Reading a minibinder's interface with an F420-dependent oxidoreductase

The target is a bacterial F420-dependent oxidoreductase of the PPOX class, from the TIGR03668 family, and the sequence here may be just one domain of it. The site takes in the start of the chain and its first helix, a loop following a strand, a later helix and the C-terminal tail.

Target sequence: MEISAAVQHFIHSHVVARLATAGDDRQPHVIPFCYAFDGMSFYFVVDEKPKRQTGKPLKRIRNMLENPQVALVIDDYADDWSQLAYVMVRGEAAVVEDEEEYQRALGLLRDRYQQYHSMTLTFPHNAMIRITPRKVNAWGKIGESAGE

Starting binder: GKDYIKEFAKVFDEAERLVRNAKPEDSDLRSFMYSQMRNARWLLKSAKEKNKEEVAKRAKRMLKDAIRYWRREVRRRRRKRKGKGGGKEKEKQ

The two are predicted to dock like this:
């Protein structure tokens, strides 16, 4: 899948996306998240420990293990609705198992978010999630002329 | 003969020149281009030898598309600043 430079610039220029997941219970779970995108995959790292009492992974992680199909959205709002835009991505989530891929993805995240530099994030303790895009929908003011 | 590596290098050098000469008001485009350059180089570095030519062509295409987008955006921004952003000089949609 190829994603236009205009859409990639839009993705690069934003800092928070909204991630939707659902597991076997079919209950939607939606949260904001910080991401890096390398033109092929989105990455985010779980910087929260599993729940101490149960040892269970976070809900979004359990959902992805049960059902890898996820969606995310990045958007602009302004009161001048001619400036509205969004990019929605549907894709497949997986836990990164390769340490080289993990360290590269962590580097991408640290380049975007200074806050990650002060966190201890280690393979494989803090899970890194890869989202592989399968369908991308772009709408509105994505670049001034909408590229193509 | 590794002509595809030379072709990738030519496009990479063009991207580097754009970044080096970028104006401060286009810092977002510079950041984007750096990201594209890193990603394209990684794609080529990570390729298996039997797939190297196909991957190099893809990495080259990715950078060429980013360069084309960069040049279009810079021209648009120069027109908007010259027209003070409010005239009929804005995009024809």
């Amino acid at each position: 899948m190829e994603i236009s430079a205009a859409v990639q610039h839009f993705i690069h220029s934003h800092v928070v996306a909204r991630l939707a997941t659902a597991g076997d219970d079919r209950q939607p779970h939606v949260i904001p998240f910080c991401y890096a995108f390398d033109g092929m995959s989105f990455y985010f790292v779980v910087d929260e420990k599993p729940k101490r009492q149960t040892g269970k992974p976070l809900k979004r992680i359990r959902n992805m293990l049960e059902n890898p199909q996820v969606a995310l959205v990045i958007d602009d709002y302004a009161d001048d609705w001619s400036q509205l835009a969004y990019v929605m991505v549907r894709g497949e989530a997986a836990v990164v198992e390769d340490e080289e891929e993990y360290q590269r993805a962590l580097g991408l995240l640290r380049d975007r978010y200074q806050q990650y530099h002060s966190m201890t994030l280690t393979f494989p303790h803090n899970a890194m999630i890869r989202i592989t895009p399968r369908k991308v929908n772009a709408w509105g003011k994505i670049g001034e002329s909408a590229g193509e | 003969g590794k002509d595809y590596i030379k072709e990738f290098a030519k496009v990479f050098d063009e991207a580097e020149r754009l970044v080096r000469n970028a104006k401060p008001e286009d810092s977002d485009l510079r950041s984007f281009m750096y990201s594209q350059m890193r990603n394209a180089r990684w794609l080529l570095k990570s390729a298996k030898e039997k797939n190297k030519e196909e991957v190099a062509k893809r990495a080259k295409r990715m950078l060429k598309d980013a360069i084309r987008y960069w040049r279009r955006e810079v021209r648009r921004r120069r027109r908007k600043r010259k027209g003070k952003g409010g005239g009929k000089e804005k995009e024809k949609q």

The binder is a 93-residue minibinder that meets the site with its second and third helices. All structures here are computer models, and every binding outcome is predicted from them rather than measured. Each trial makes one mutation in the template, meaning the best design so far.

What happens with E49R, a charge reversal in the binder's second helix? Glu49 has no steady contact with the target. The mutation is predicted to be tolerated, and the template stays as it is. Arg49 finds no lasting partner either. Elsewhere, binder Asn39 gains a hydrogen bond to target Arg104, while binder Phe32 loses a backbone hydrogen bond to target His12.

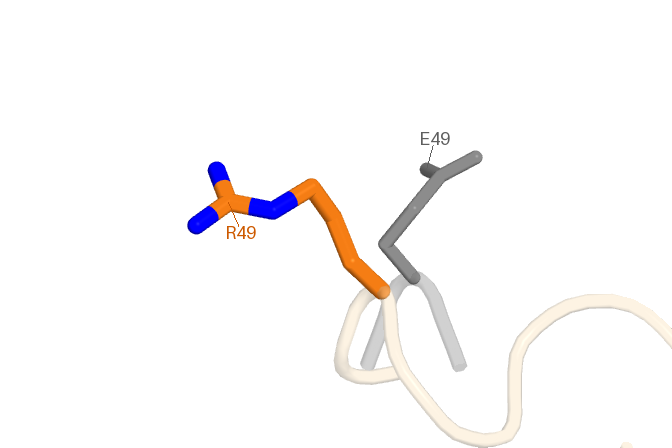
E49R in close-up, with the old side chain gray and the new one orange; target residues, blue in these views, are too distant to be drawn here. Only one of the repeated predictions is pictured each time, with dashes for its possible hydrogen bonds; the text goes by what most predictions agree on, which may be fewer bonds.

Does V55I, in the third helix, make a difference? Val55 does not steadily touch the target. Predicted binding is essentially unchanged. Ile55 also stays clear, so its extra carbon probably has nothing to press against. Binder Leu29 slips off target His9 at no apparent cost.

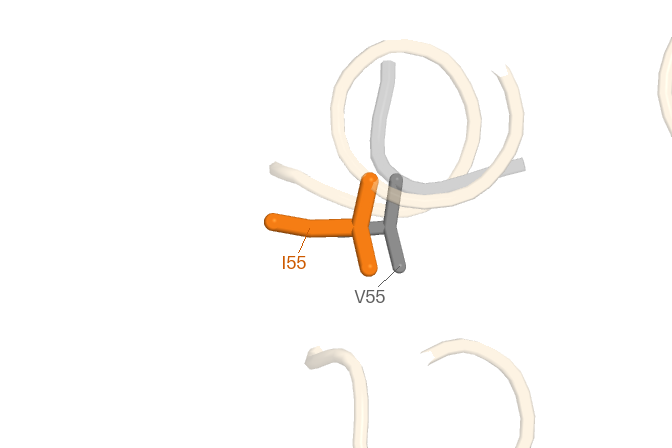
V55I, with no target residue near enough to show.

What about F32M, in the second helix? Phe32 lies against Ala5, Gln8, His9 and His12 on the target's first helix. The mutation is predicted to weaken binding greatly and is discarded. Met32 keeps the other partners but loses His12, and the binder shifts. Its Ser31 no longer hydrogen-bonds to His12, and its Arg38 parts from target Leu108 and Asp111. A flexible chain is probably a poor substitute for a broad, rigid ring here.

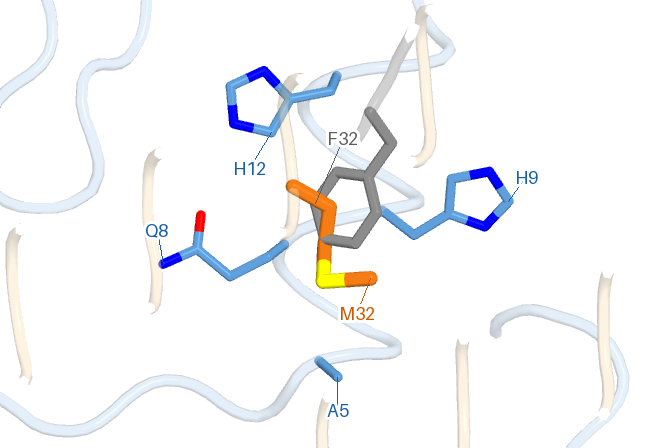
F32M beside target Ala5, Gln8, His9 and His12.

How does E91H, in the binder's fourth helix, fare? Glu91 has no regular partner on the target. The swap is predicted to be neutral and is not kept. His91 makes no steady contact either, which suggests that this end of the binder contributes little directly.

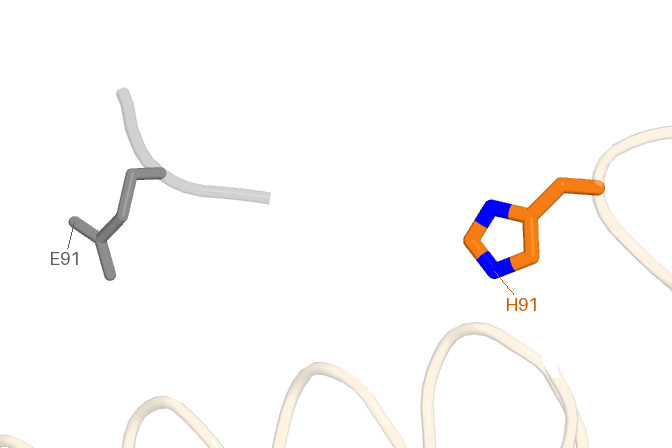
E91H, with the old binder laid onto the new pose and no target residue in range.

What does E73A do in the third helix? Glu73 only grazes Gly143 and Glu144 in the target's tail. The mutation is predicted to be tolerated, leaving the template unchanged. Ala73 rests against Glu144, which also gains a backbone hydrogen bond from binder Arg76 and a salt bridge with binder Arg77. Removing an acid beside an acid makes chemical sense, but binder Asp28 loses its hydrogen bond to target His9, and the changes may cancel.

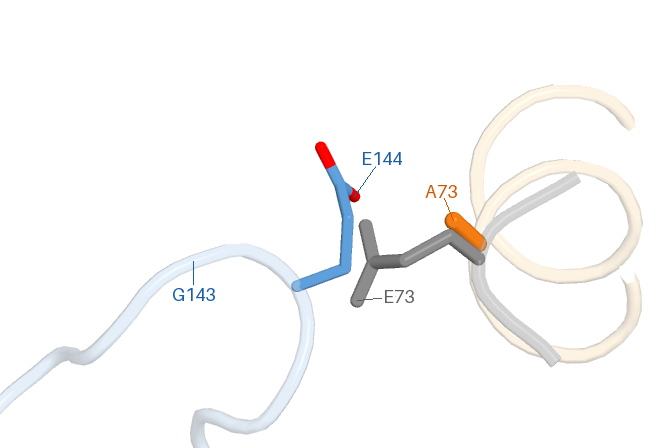
E73A with target Gly143 and Glu144.

And R77S, one turn further along? Arg77 just brushes target His9. No real change in binding is predicted. Ser77 has no steady contact, binder Asp28 picks up a hydrogen bond to target Ser13, and binder Trp42 leaves target Glu100. The arginine's glancing touch seems to be worth little.

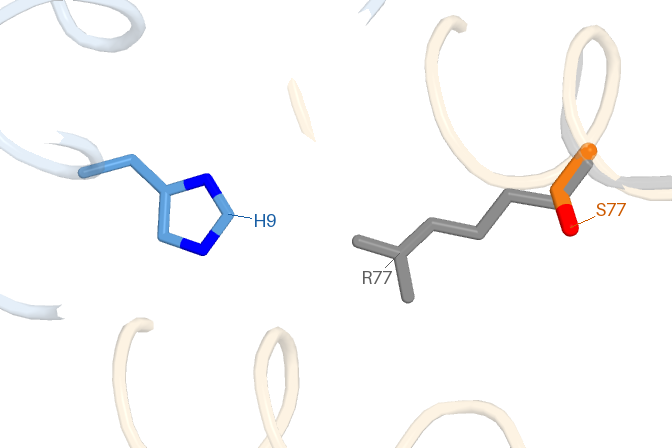
R77S with target His9.

What comes of K52D, in the loop between the second and third helices? Lys52 makes no steady contact with the target. The mutation is predicted to improve binding, and this design becomes the template. Asp52 has no lasting partner either. Binder Arg58 now lies against target Glu2, while binder Leu29 and Trp42 lose touch with target His9 and Glu100, respectively. These contacts do not explain the gain. Aspartate often stabilizes the start of a helix, so an effect on the binder's own shape is one possibility.

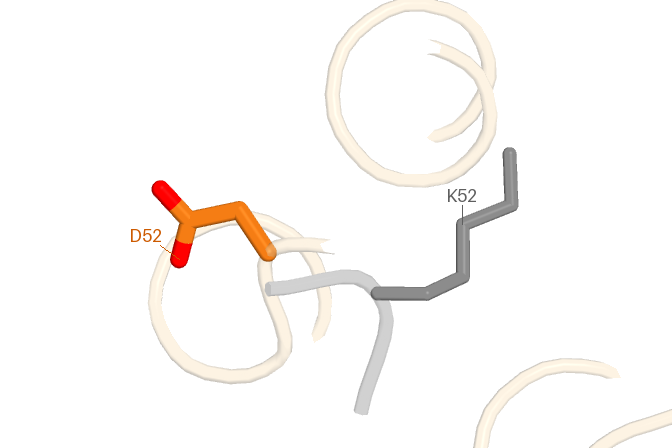
K52D, with no target residue close enough to draw.

With Asp52 in place, what is the effect of A40T? Ala40, in the second helix, has no stable contact with the target. The mutation is predicted to be tolerated but brings no gain. Thr40 also stays out of the interface. Binder Asp28 loses its hydrogen bond to target His9, and binder Lys80 its salt bridge with target Glu144, so neither link appears essential.

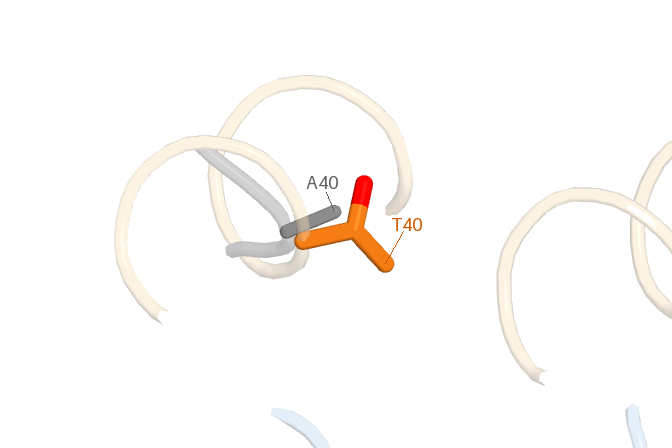
A40T, with no target residue within drawing range.

How does the complex respond to Y69Q? Tyr69, in the third helix, covers target Ala5, Ala6 and His9 and hydrogen-bonds to His9. This mutation is predicted to be severely damaging, and the template keeps its tyrosine. The binder adopts a different pose, with Gln69 only skimming target Pro124. Glutamine can form hydrogen bonds, but it lacks the flat face that probably seats tyrosine over the small alanines.

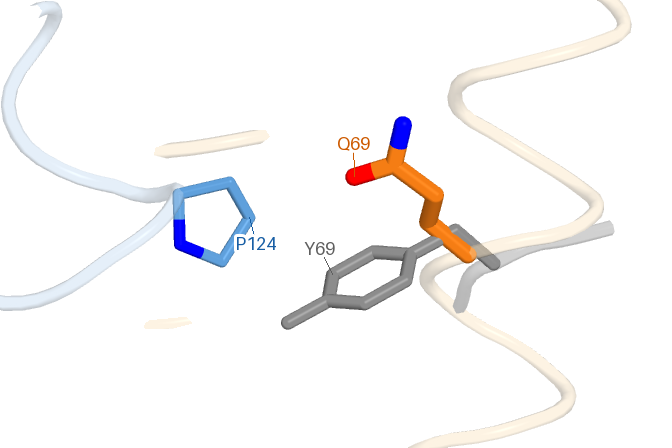
Y69Q near target Pro124, with the old binder laid onto the new pose.

What follows from K45R, in the second helix? Lys45 forms a salt bridge with target Glu100. Binding is predicted to stay about the same, so lysine remains. Arg45 keeps the charge but holds no steady contact. Meanwhile, binder Tyr69 gains packing and a hydrogen bond to the backbone of target Gly143, and binder Lys80 loses its bridge to target Glu144. The bridge to Glu100 may be dispensable, or its loss may be offset.

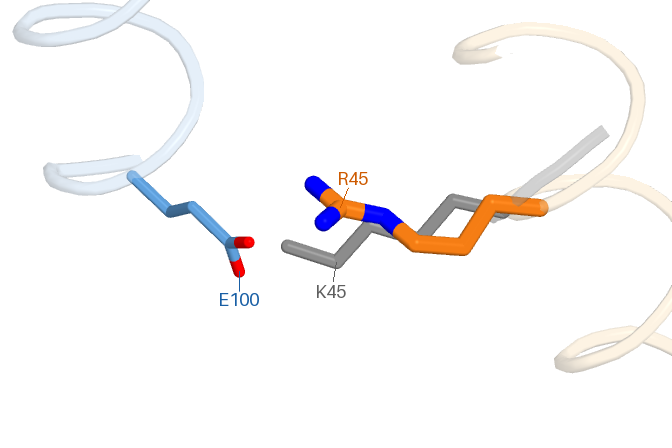
K45R with target Glu100.

What if position 77 takes a branched, hydrophobic side chain, through R77I? The template's Arg77 is still only in glancing contact with target His9. The mutation is predicted to be tolerated and is not carried forward. Ile77, like serine before it, makes no steady contact, so its nonpolar surface probably goes unused.

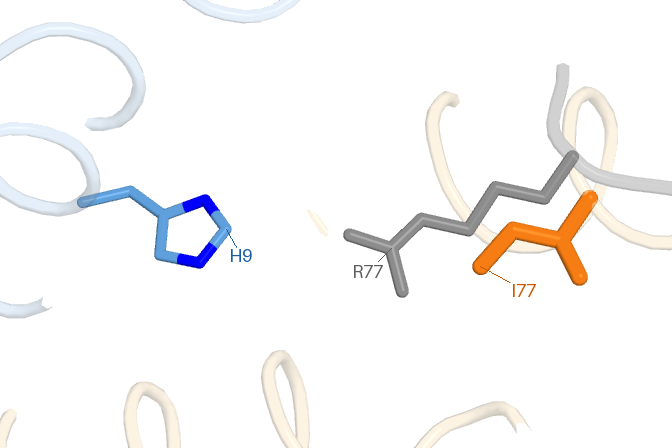
R77I with target His9.

And if the charge is reversed, with R77D? This again replaces the arginine that brushes target His9. The prediction is once more for little change in binding. Asp77 has no lasting partner. With polar, hydrophobic and acidic replacements all faring alike, the position likely lies outside the working interface.

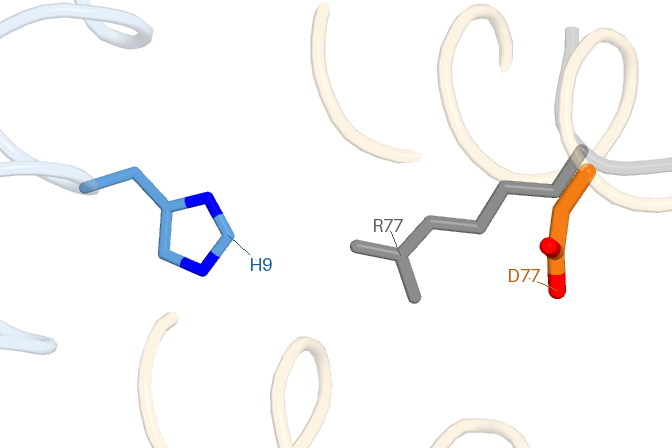
R77D with target His9.

What does F32K do? In the template, Phe32 still sits against target Ala5, Gln8, His9 and His12. The mutation is predicted to impair binding severely and is dropped. The model gives no reliable placement for this binder, so no new contacts can be read from it. Lysine's charge may be unwelcome, but uncharged methionine also fared badly, which points to the missing ring as the shared cause.

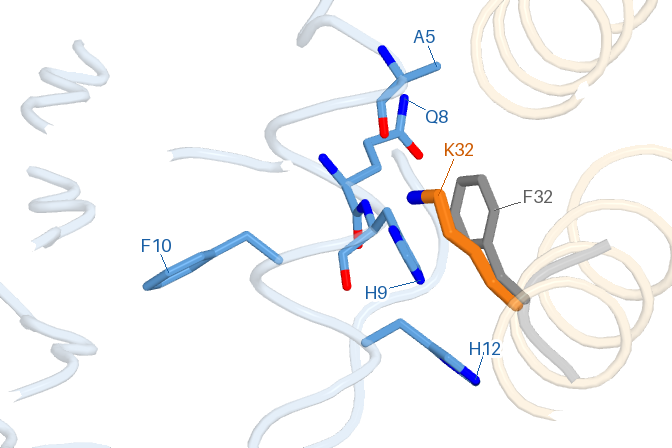
F32K laid onto the earlier design's pose, with target Ala5, Gln8, His9, Phe10 and His12.

How does R58W, in the third helix, turn out? Arg58 hydrogen-bonds to the backbone of target Met1 and lies against Glu2 and Met40. The mutation is predicted to weaken binding, so arginine stays. Trp58 still touches Glu2 and Met40 but does not make the hydrogen bond. Losing that bond, along with a positive charge beside an acidic residue, is the likely cost.

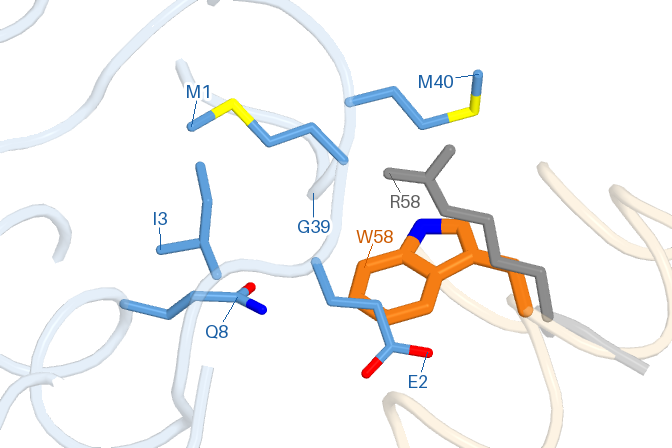
R58W with target Met1, Glu2, Ile3, Gln8, Gly39 and Met40.

What is the result of N39Y, in the second helix? Asn39 rests against target Asp38 and hydrogen-bonds to its backbone. A large weakening of binding is predicted, and the mutation is rejected. Tyr39 spreads across target Asp38, Gly39 and Met40, but the hydrogen bond is gone. Binder Arg58 also loses its hold on target Met1, Glu2 and Met40. The bulky ring probably crowds this loop and displaces useful contacts nearby.

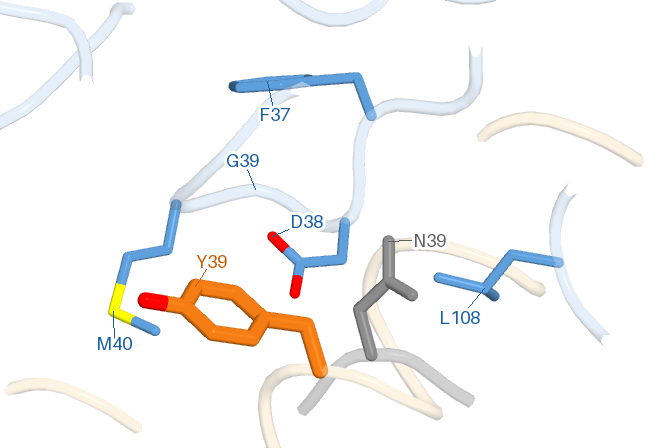
N39Y with target Phe37, Asp38, Gly39, Met40 and Leu108.

What about L43H, a turn further along that helix? Leu43 sits against target Met40. The mutation is predicted to strengthen binding, and it joins the template. His43 keeps the Met40 contact, reaches target Asp38 and hydrogen-bonds to its backbone. Binder Asn39 gains a hydrogen bond to target Arg104 and binder Val55 meets target Met40, while binder Asp28 loses its bond to target His9. Histidine likely suits this spot because it can both pack and satisfy a polar backbone group, whereas leucine can only pack.

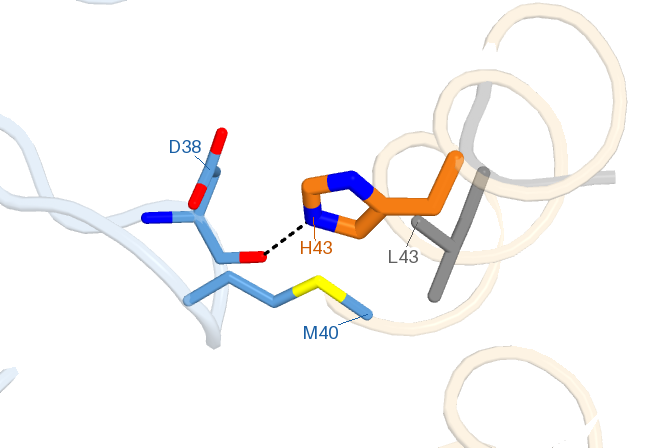
L43H with target Asp38 and Met40.

The best design overall carries K52D and L43H. It is predicted to bind better than the starting binder, and its interface is modeled with confidence.

Final binder: GKDYIKEFAKVFDEAERLVRNAKPEDSDLRSFMYSQMRNARWHLKSAKEKNDEEVAKRAKRMLKDAIRYWRREVRRRRRKRKGKGGGKEKEKQ

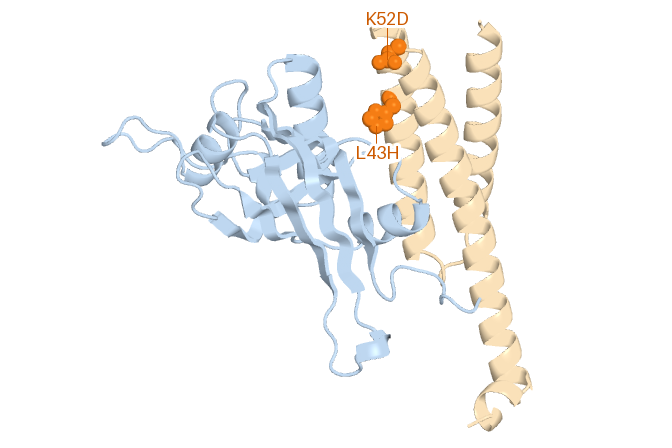
The whole final complex, with the target pale blue, the binder pale orange and the side chains that differ from the start as orange spheres.

So what does this target want? On its first helix, the predictions favor aromatic rings: binder Phe32 against Ala5, Gln8, His9 and His12, and binder Tyr69 against Ala5, Ala6 and His9. Every non-aromatic replacement tried at these positions is predicted to be very damaging.

Around the target's Asp38 to Met40 loop and its N-terminus, the predictions favor side chains that combine packing with hydrogen bonding. That means a compact asparagine at binder position 39, histidine at 43 and arginine at 58. Tyrosine at 39 and tryptophan at 58 are the choices to avoid. Aspartate is also favored over lysine at binder position 52, though it makes no steady contact.

Supporting contacts in the final model include hydrogen bonds from binder Ser31 and Gln36 to target His12 and Gln8, salt bridges from binder Arg38 and Arg61 to target Asp111 and Glu2, and binder Trp42 against target Arg104. None of these binder positions is mutated here, so their individual worth is unknown. Positions 40, 45, 49, 55, 73, 77 and 91 accept the substitutions tried with little predicted effect. Above all, the predictions favor keeping the rings on the target's first helix and meeting its loop with polar side chains that fit without crowding.